# Mutating a minibinder against a DUF6876 domain-containing protein

A leucine projects from a loop of the target, a bacterial DUF6876 domain-containing protein, and the starting 87-residue minibinder surrounds it with hydrophobic side chains. All structures and binding outcomes described here come from computation rather than measurement.

Target sequence: MNDKVREITEGLQHFNGTEIFYQIPLTRTRFTDGLKYLANVAGCFWLIKDVSVIAKSLMDKSYFIAIDFKRLAEKEKTELECEAIITYSDGNDNIFESHRYSFTDFPLDKLRLYFVDNTLMLPSEY

Starting binder sequence: RKVDGKLKPGMELNEEELKAFIEAHRLVAKEVEKQGLSMREAYLNPSEVHKKYIKELEKKYGEEIIEYVFQLLKLFLKSDGFYLKVN

Computed backbone of the complex, before any changes:
């Protein structure tokens, strides 16, 4: 497991900006080459789809949306009765909404994404 | 409105259909959280999760739109890696 996290974290460092994009049907939101990599190595296309739909619904509140995934520490899991939280914000203190997840197979403890110009991306690709 | 069993690349929705789709997706995600299901389980069996909300959504958007949207939502949630490269 720690080797998988290291593999993913090191691999993500290679994505610093791209002109290569992929489009999800229906919402027609885009995601970057770095997120295609993440989806493949982490098995998290479900996360990309979920975040894209919710971020799309928040575009009328902000042109820039930060998405923060956090796996909770054990005491927080007990208190909040969930394993992880995804928070949608403007990148500052203005939190638009949060969603709790009872279980997740996503391997990382933290992940930040940006949604800008109908496109989901890694911060390094912004 | 007819859906032939798979999503087409580049498929889009009009404004009202998209609003309904997003709301339906959010309600399904909320029910997943409430039932304590994994997100993977929810994406594999979406019809079991969304039954609860169909009538409420039909009142808001109409039966034709919701029938269409839920057919697409089922396919969307079950899809894995279905996307189109664009430049």
């Amino acid at each position: 497991m720690n080797d998988k996290v290291r593999e993913i974290t090191e691999g993500l460092q290679h994505f610093n900006g791209t002109e290569i994009f992929y489009q999800i049907p229906l919402t027609r939101t885009r995601f970057t080459d770095g997120l295609k990599y993440l989806a493949n190595v982490a098995g998290c296309f479900w996360l990309i789809k979920d975040v894209s739909v919710i971020a799309k619904s928040l575009m009328d509140k902000s042109y820039f949306i930060a998405i923060d995934f956090k796996r909770l520490a054990e005491k927080e899991k007990t208190e909040l009765e969930c394993e992880a939280i995804i928070t949608y914000s403007d990148g500052n203190d203005n939190i638009f909404e949060s969603h709790r997840y009872s279980f997740t197979d996503f391997p990382l403890d933290k992940l930040r994404l940006y949604f800008v110009d109908n496109t989901l991306m890694l911060p390094s690709e912004y | 409105r007819k859906v032939d069993g798979k999503l087409k690349p580049g498929m889009e929705l009009n404004e009202e259909e998209l609003k309904a789709f997003i709301e339906a997706h959010r309600l399904v995600a909320k029910e997943v959280e409430k039932q304590g299901l994994s997100m993977r389980e929810a994406y594999l069996n979406p019809s079991e999760v969304h039954k609860k909300y169909i009538k409420e959504l039909e009142k808001k958007y109409g039966e034709e739109i919701i029938e269409y949207v839920f057919q697409l939502l089922k396919l969307f949630l079950k899809s894995d890696g279905f996307y189109l490269k664009v430049n």

That leucine is target L26. Each candidate is made from, and compared with, the parent sequence, the best design so far.

## L to D at position 37, F to V at position 82

In the binder's loops, L37 grazes target F103 and F82 rests on target P25. With both mutated, predicted affinity is raised, and the pair is carried forward. D37 gains a backbone hydrogen bond to target S102, V82 still meets P25, and binder M39 leaves target W46. Either mutation could be responsible.

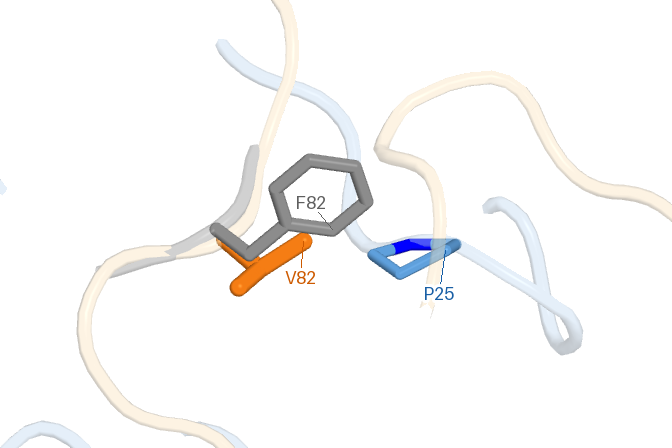
F to V at position 82 beside target P25, with the old side chain gray, the new orange and the target blue. In every panel, a dashed line is a polar contact in that particular model; a bond that most other predictions lack is treated as absent in the text.

## H to D at position 25, K to Q at position 85

Binder H25, in helix 1, contacts target D50 and V53, while strand residue K85 contacts target Y22. This pair tends to worsen modelled binding greatly. Q85 keeps Y22 and adds target I20, but D25 puts a negative charge near D50, and binder M11 loses target L26. Repulsion is the likeliest cause.

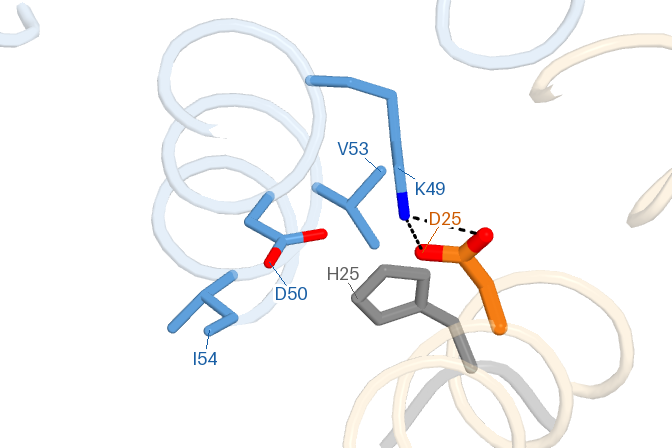
H to D at position 25, with target K49, D50, V53 and I54.

## R to K at position 26, Y to F at position 83

Binder R26, in helix 1, hydrogen-bonds to target S57 and forms a salt bridge with E97; loop residue Y83 nestles among target Y22, F31, K36 and F45. If both are mutated, predicted binding stays put, as does the parent sequence. These contacts survive and F83 adds target I24, suggesting that a positive charge and an aromatic ring suffice.

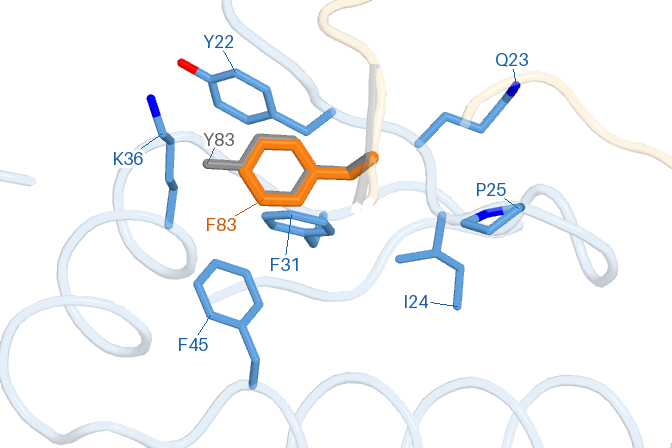
Y to F at position 83, with target Y22, I24, F31, K36 and F45.

## L to D at position 72

Binder L72, in helix 4, lies against target L26. Aspartate brings a steep decline in computed affinity. D72 forms a salt bridge with target K49, but binder F76 loses L26 and its backbone hydrogen bond to K49. The ion pair apparently cannot repay the disturbed hydrophobic cluster.

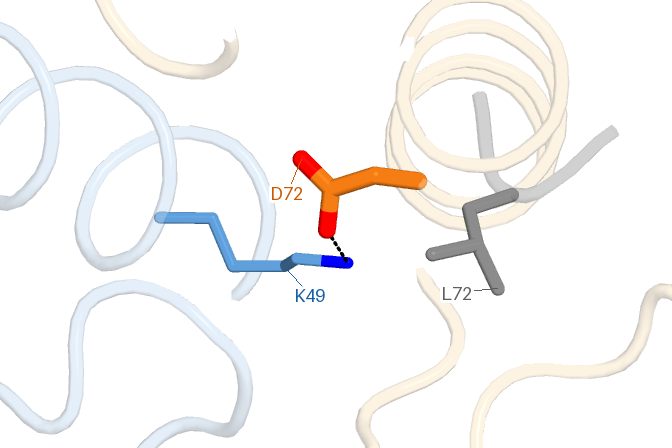
L to D at position 72 beside target K49, with the old binder overlaid on the new pose.

## L to G at position 7, Y to F at position 83

Binder loop residue L7 covers target P25 and L26, while Y83 occupies its aromatic pocket. For this candidate, predicted affinity declines sharply. G7 makes no stable contact, F83 shifts toward target P25 and K49, and binder M11 loses its backbone bond to L26. Because F83 is tolerated alongside K26, losing the leucine is the probable cause.

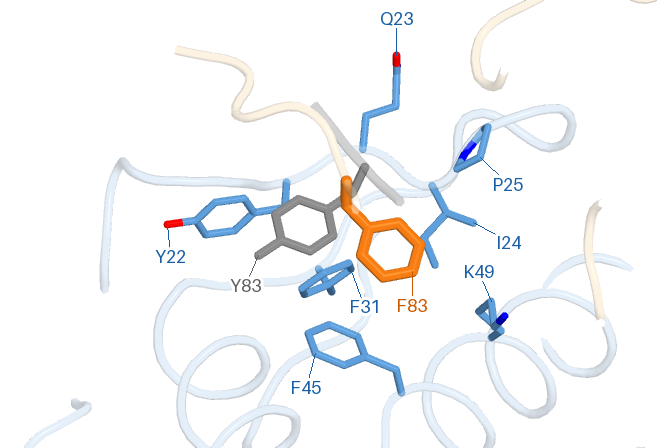
Y to F at position 83, with target I24, P25, F31, F45 and K49.

## L to Y at position 77

Binder L77, in helix 4, makes a backbone hydrogen bond to target K49. With tyrosine, the candidate is expected to rank alongside the parent sequence, which is retained. Y77 only brushes target K49 and D50, so this side chain seems to contribute little.

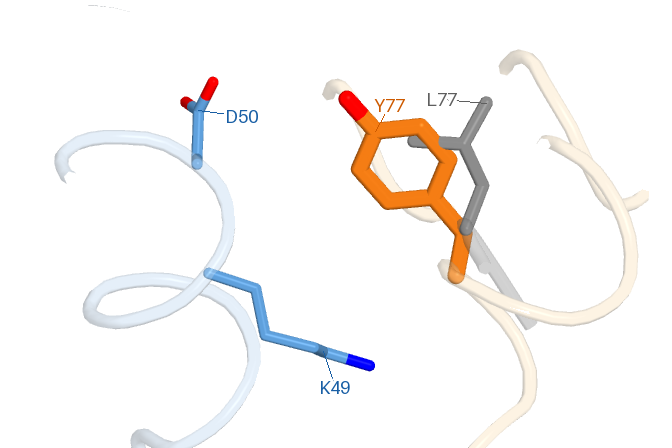
L to Y at position 77, with target K49 and D50.

## D to L at position 37

Binder D37 has a backbone hydrogen bond to target S102. On restoring leucine, predicted affinity is neither raised nor lowered, and D37 stays. L37 has no lasting contact, which suggests that the bond is dispensable and that V82 accounts for the earlier gain.

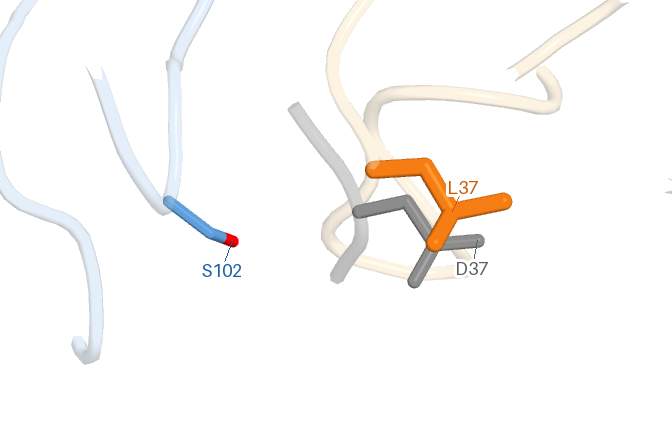
D to L at position 37, with target S102.

## P to V at position 9, L to N at position 18

Binder loop residue P9 skims target Q23 and P25, while L18, in helix 1, leans on target T27. Together these mutations tend to worsen modelled binding. V9 has no persistent contact, and N18 only grazes target L26, T27 and K56. Lost hydrophobic packing or lost proline rigidity could explain the decline.

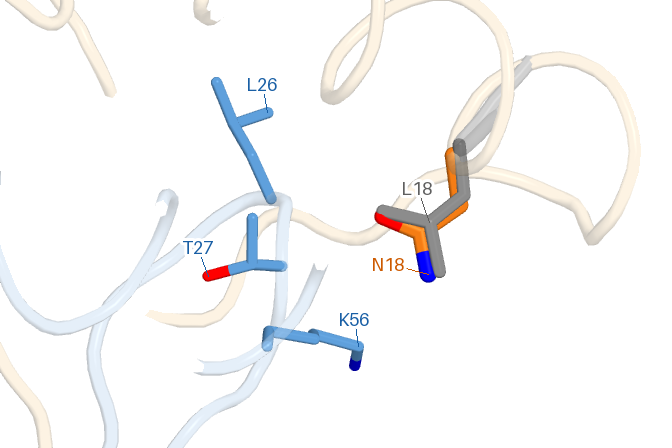
L to N at position 18, with target L26, T27 and K56.

## E to D at position 33

Binder E33, in helix 1, lies against target R100. If it is shortened to aspartate, computed binding is essentially unchanged, and E33 is kept. D33 still meets R100, so either acid appears to fit.

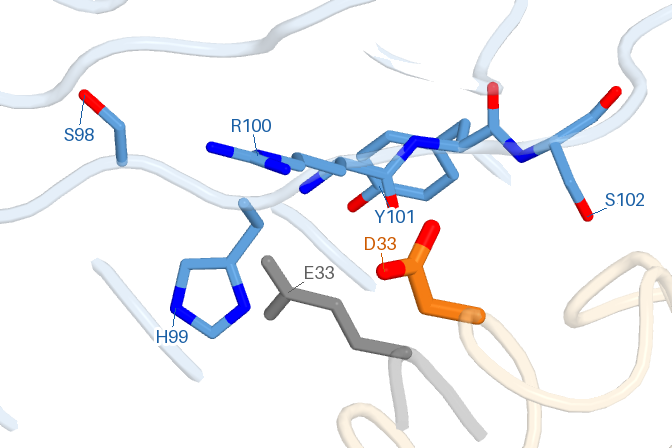
E to D at position 33, with target S98 through S102.

## L to I at position 84

Binder strand residue L84 pairs its backbone with that of target Q23. Isoleucine gives no departure from the parent sequence in predicted affinity and is not adopted. The pairing persists, as befits a β-branched residue in a strand.

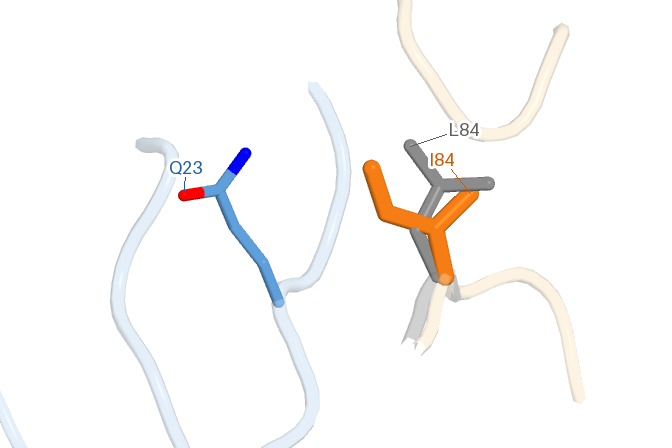
L to I at position 84, with target Q23.

## E to K at position 41

Binder E41, in helix 2, has no stable contact with the target. For the lysine candidate, predicted affinity improves, and K41 enters the parent sequence. It makes no stable contact either, so contacts do not explain the gain; longer-range electrostatics is one possibility.

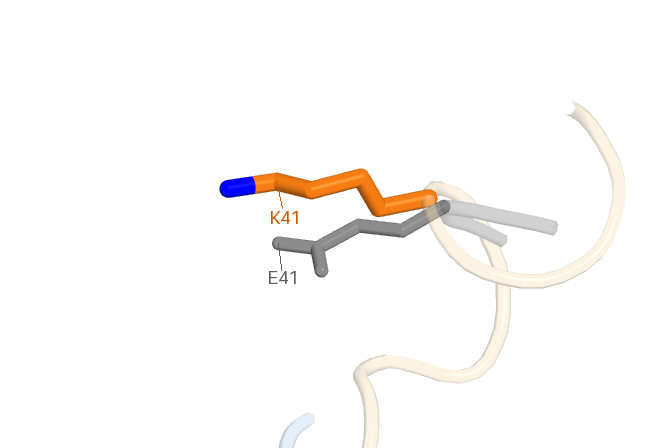
E to K at position 41, with no target residue near enough to draw.

## E to L at position 58

Binder E58, in helix 3, also lacks a lasting target contact. With leucine, the candidate is expected to rank above the parent sequence, and replaces it. L58 remains off the interface, while binder M39 gains contact with target D50. The effect may be indirect, through the binder's own fold.

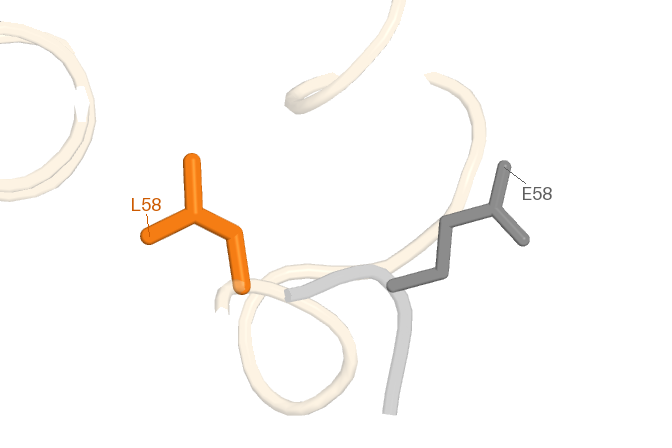
E to L at position 58, with the old binder overlaid on the new pose and no target residue nearby.

## F to Y at position 76

Binder F76, in helix 4, sits among target I24, L26, K49 and V53. With tyrosine, predicted affinity is lowered. Y76 keeps these neighbours and adds a hydrogen bond to the K49 backbone, but binder G10, S38 and Y43 lose contacts. Accommodating the hydroxyl may displace the wider interface.

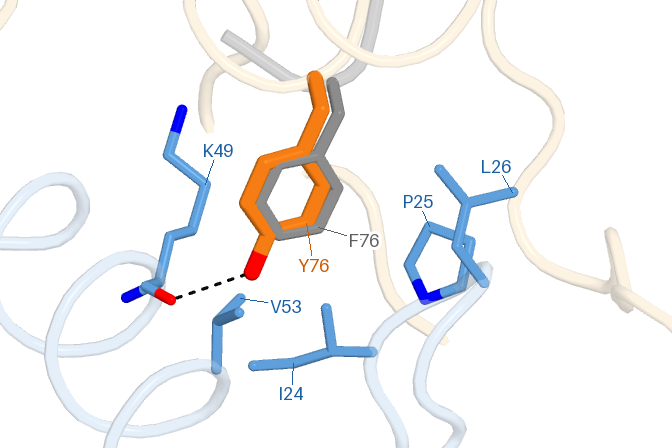
F to Y at position 76, with target I24, P25, L26, K49 and V53.

## R to K at position 26, S to P at position 38

Binder R26 engages target S57 and E97, and loop residue S38 touches target Y101. The pair tends to weaken computed binding. K26 preserves its bonds, whereas P38 moves to target F103 and binder Y43 loses target W46, K49 and D50. Given the earlier tolerance of K26, proline's constrained backbone is the likelier cause.

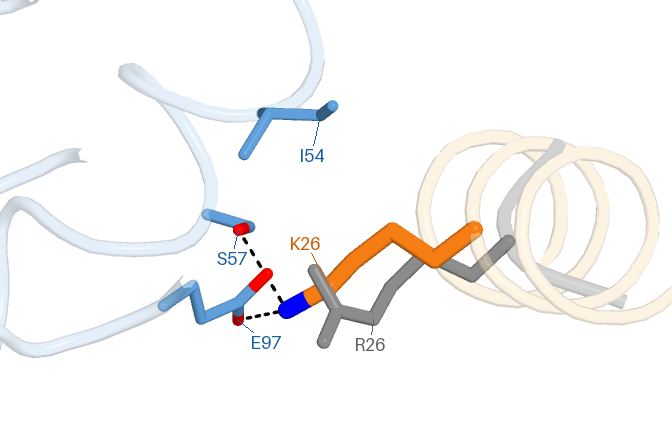
R to K at position 26, with target I54, S57 and E97.

## M to R at position 39

Binder M39, in helix 2, rests against target D50. If it becomes arginine, predicted binding goes down. R39 forms a salt bridge with D50 and hydrogen bonds to target H99 and Y101, but binder S38 loses Y101, and Y43 loses K49 and its bond to D50. Arginine seems to gain at its neighbours' expense.

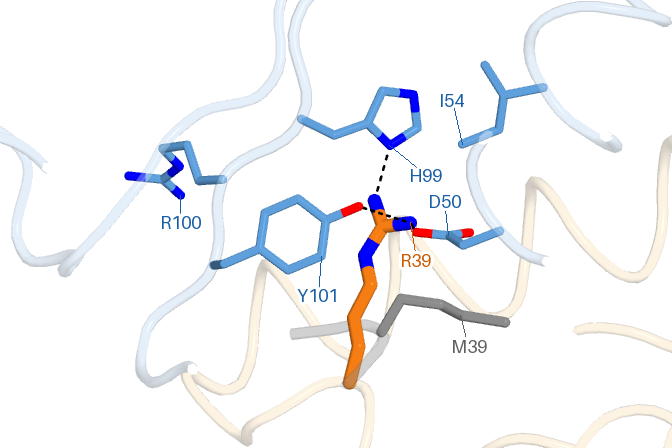
M to R at position 39, with target D50, H99 and Y101.

## P to L at position 9, I to W at position 22

Binder P9 lightly touches target Q23 through P25, while I22, in helix 1, fits against target V53 and S57. This candidate shows a large decline in modelled affinity. L9 settles on P25, W22 trades V53 for target K56, and binder R40 loses its salt bridge to target D105. Tryptophan may be too bulky, although losing P9 could also matter.

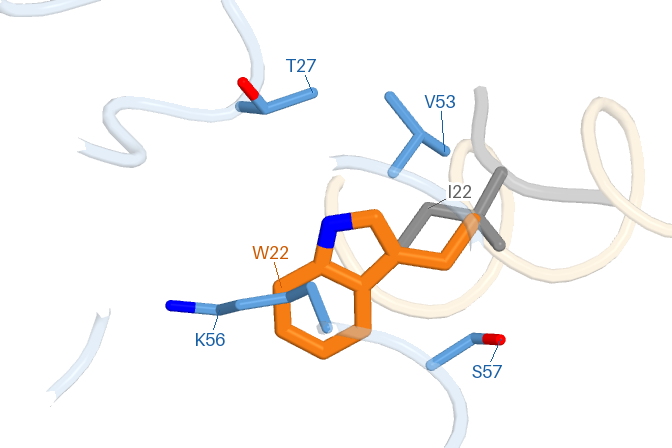
I to W at position 22, with target T27, V53, K56 and S57.

## F to G at position 76, D to K at position 80

Binder F76 fills the patch beside target L26, while loop residue D80 just reaches target F45. For this candidate, predicted affinity falls steeply. No reliable bound arrangement emerges, so new contacts cannot be assigned. Removing the ring plausibly leaves a cavity, but the charge reversal may contribute.

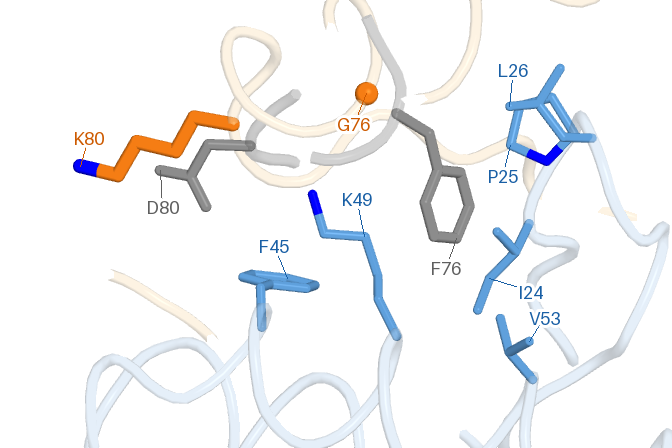
F to G at position 76 and D to K at position 80, with target I24, L26, F45, K49 and V53.

## The final design and what the target favors

The best design carries L to D at position 37, E to K at position 41, E to L at position 58 and F to V at position 82. It is predicted to bind far better than the start, with a confidently modelled interface.

Final binder sequence: RKVDGKLKPGMELNEEELKAFIEAHRLVAKEVEKQGDSMRKAYLNPSEVHKKYIKELLKKYGEEIIEYVFQLLKLFLKSDGVYLKVN

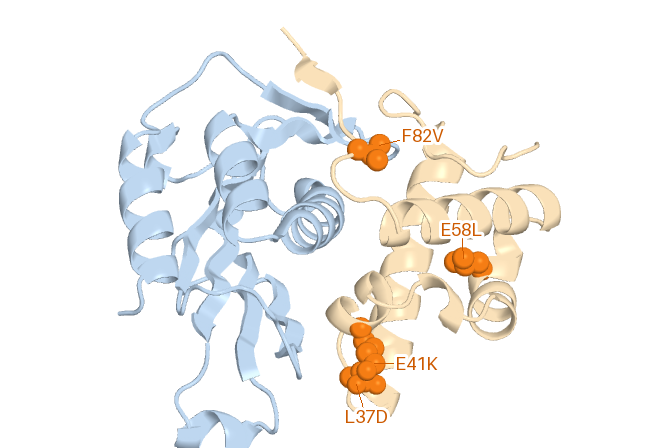
The final complex, with the target pale blue, the binder pale orange and the mutated side chains as orange spheres.

The predictions favor a hydrophobic enclosure of target L26 and T27, built from binder L7, M11, L13, L18, F21, L72 and F76, with phenylalanine preferred to tyrosine at 76. Along the target helix and nearby E97, they favor a moderately sized aliphatic residue at binder position 22, histidine over aspartate at 25 and a positive charge at 26. Valine appears preferable at 82, either tested aromatic ring serves at 83, and binder L84 and V86 pair through their backbones with target Q23 and F21.

Near target W46, D50 and Y101, the models favor preserving the arrangement of binder S38, M39 and Y43, while K41 and L58 help without direct contact. They disfavor an acid beside target D50, charge or cavities around L26, and probably extra bulk against V53. New hydrogen bonds and salt bridges bring no predicted advantage here when existing packing is lost along the way.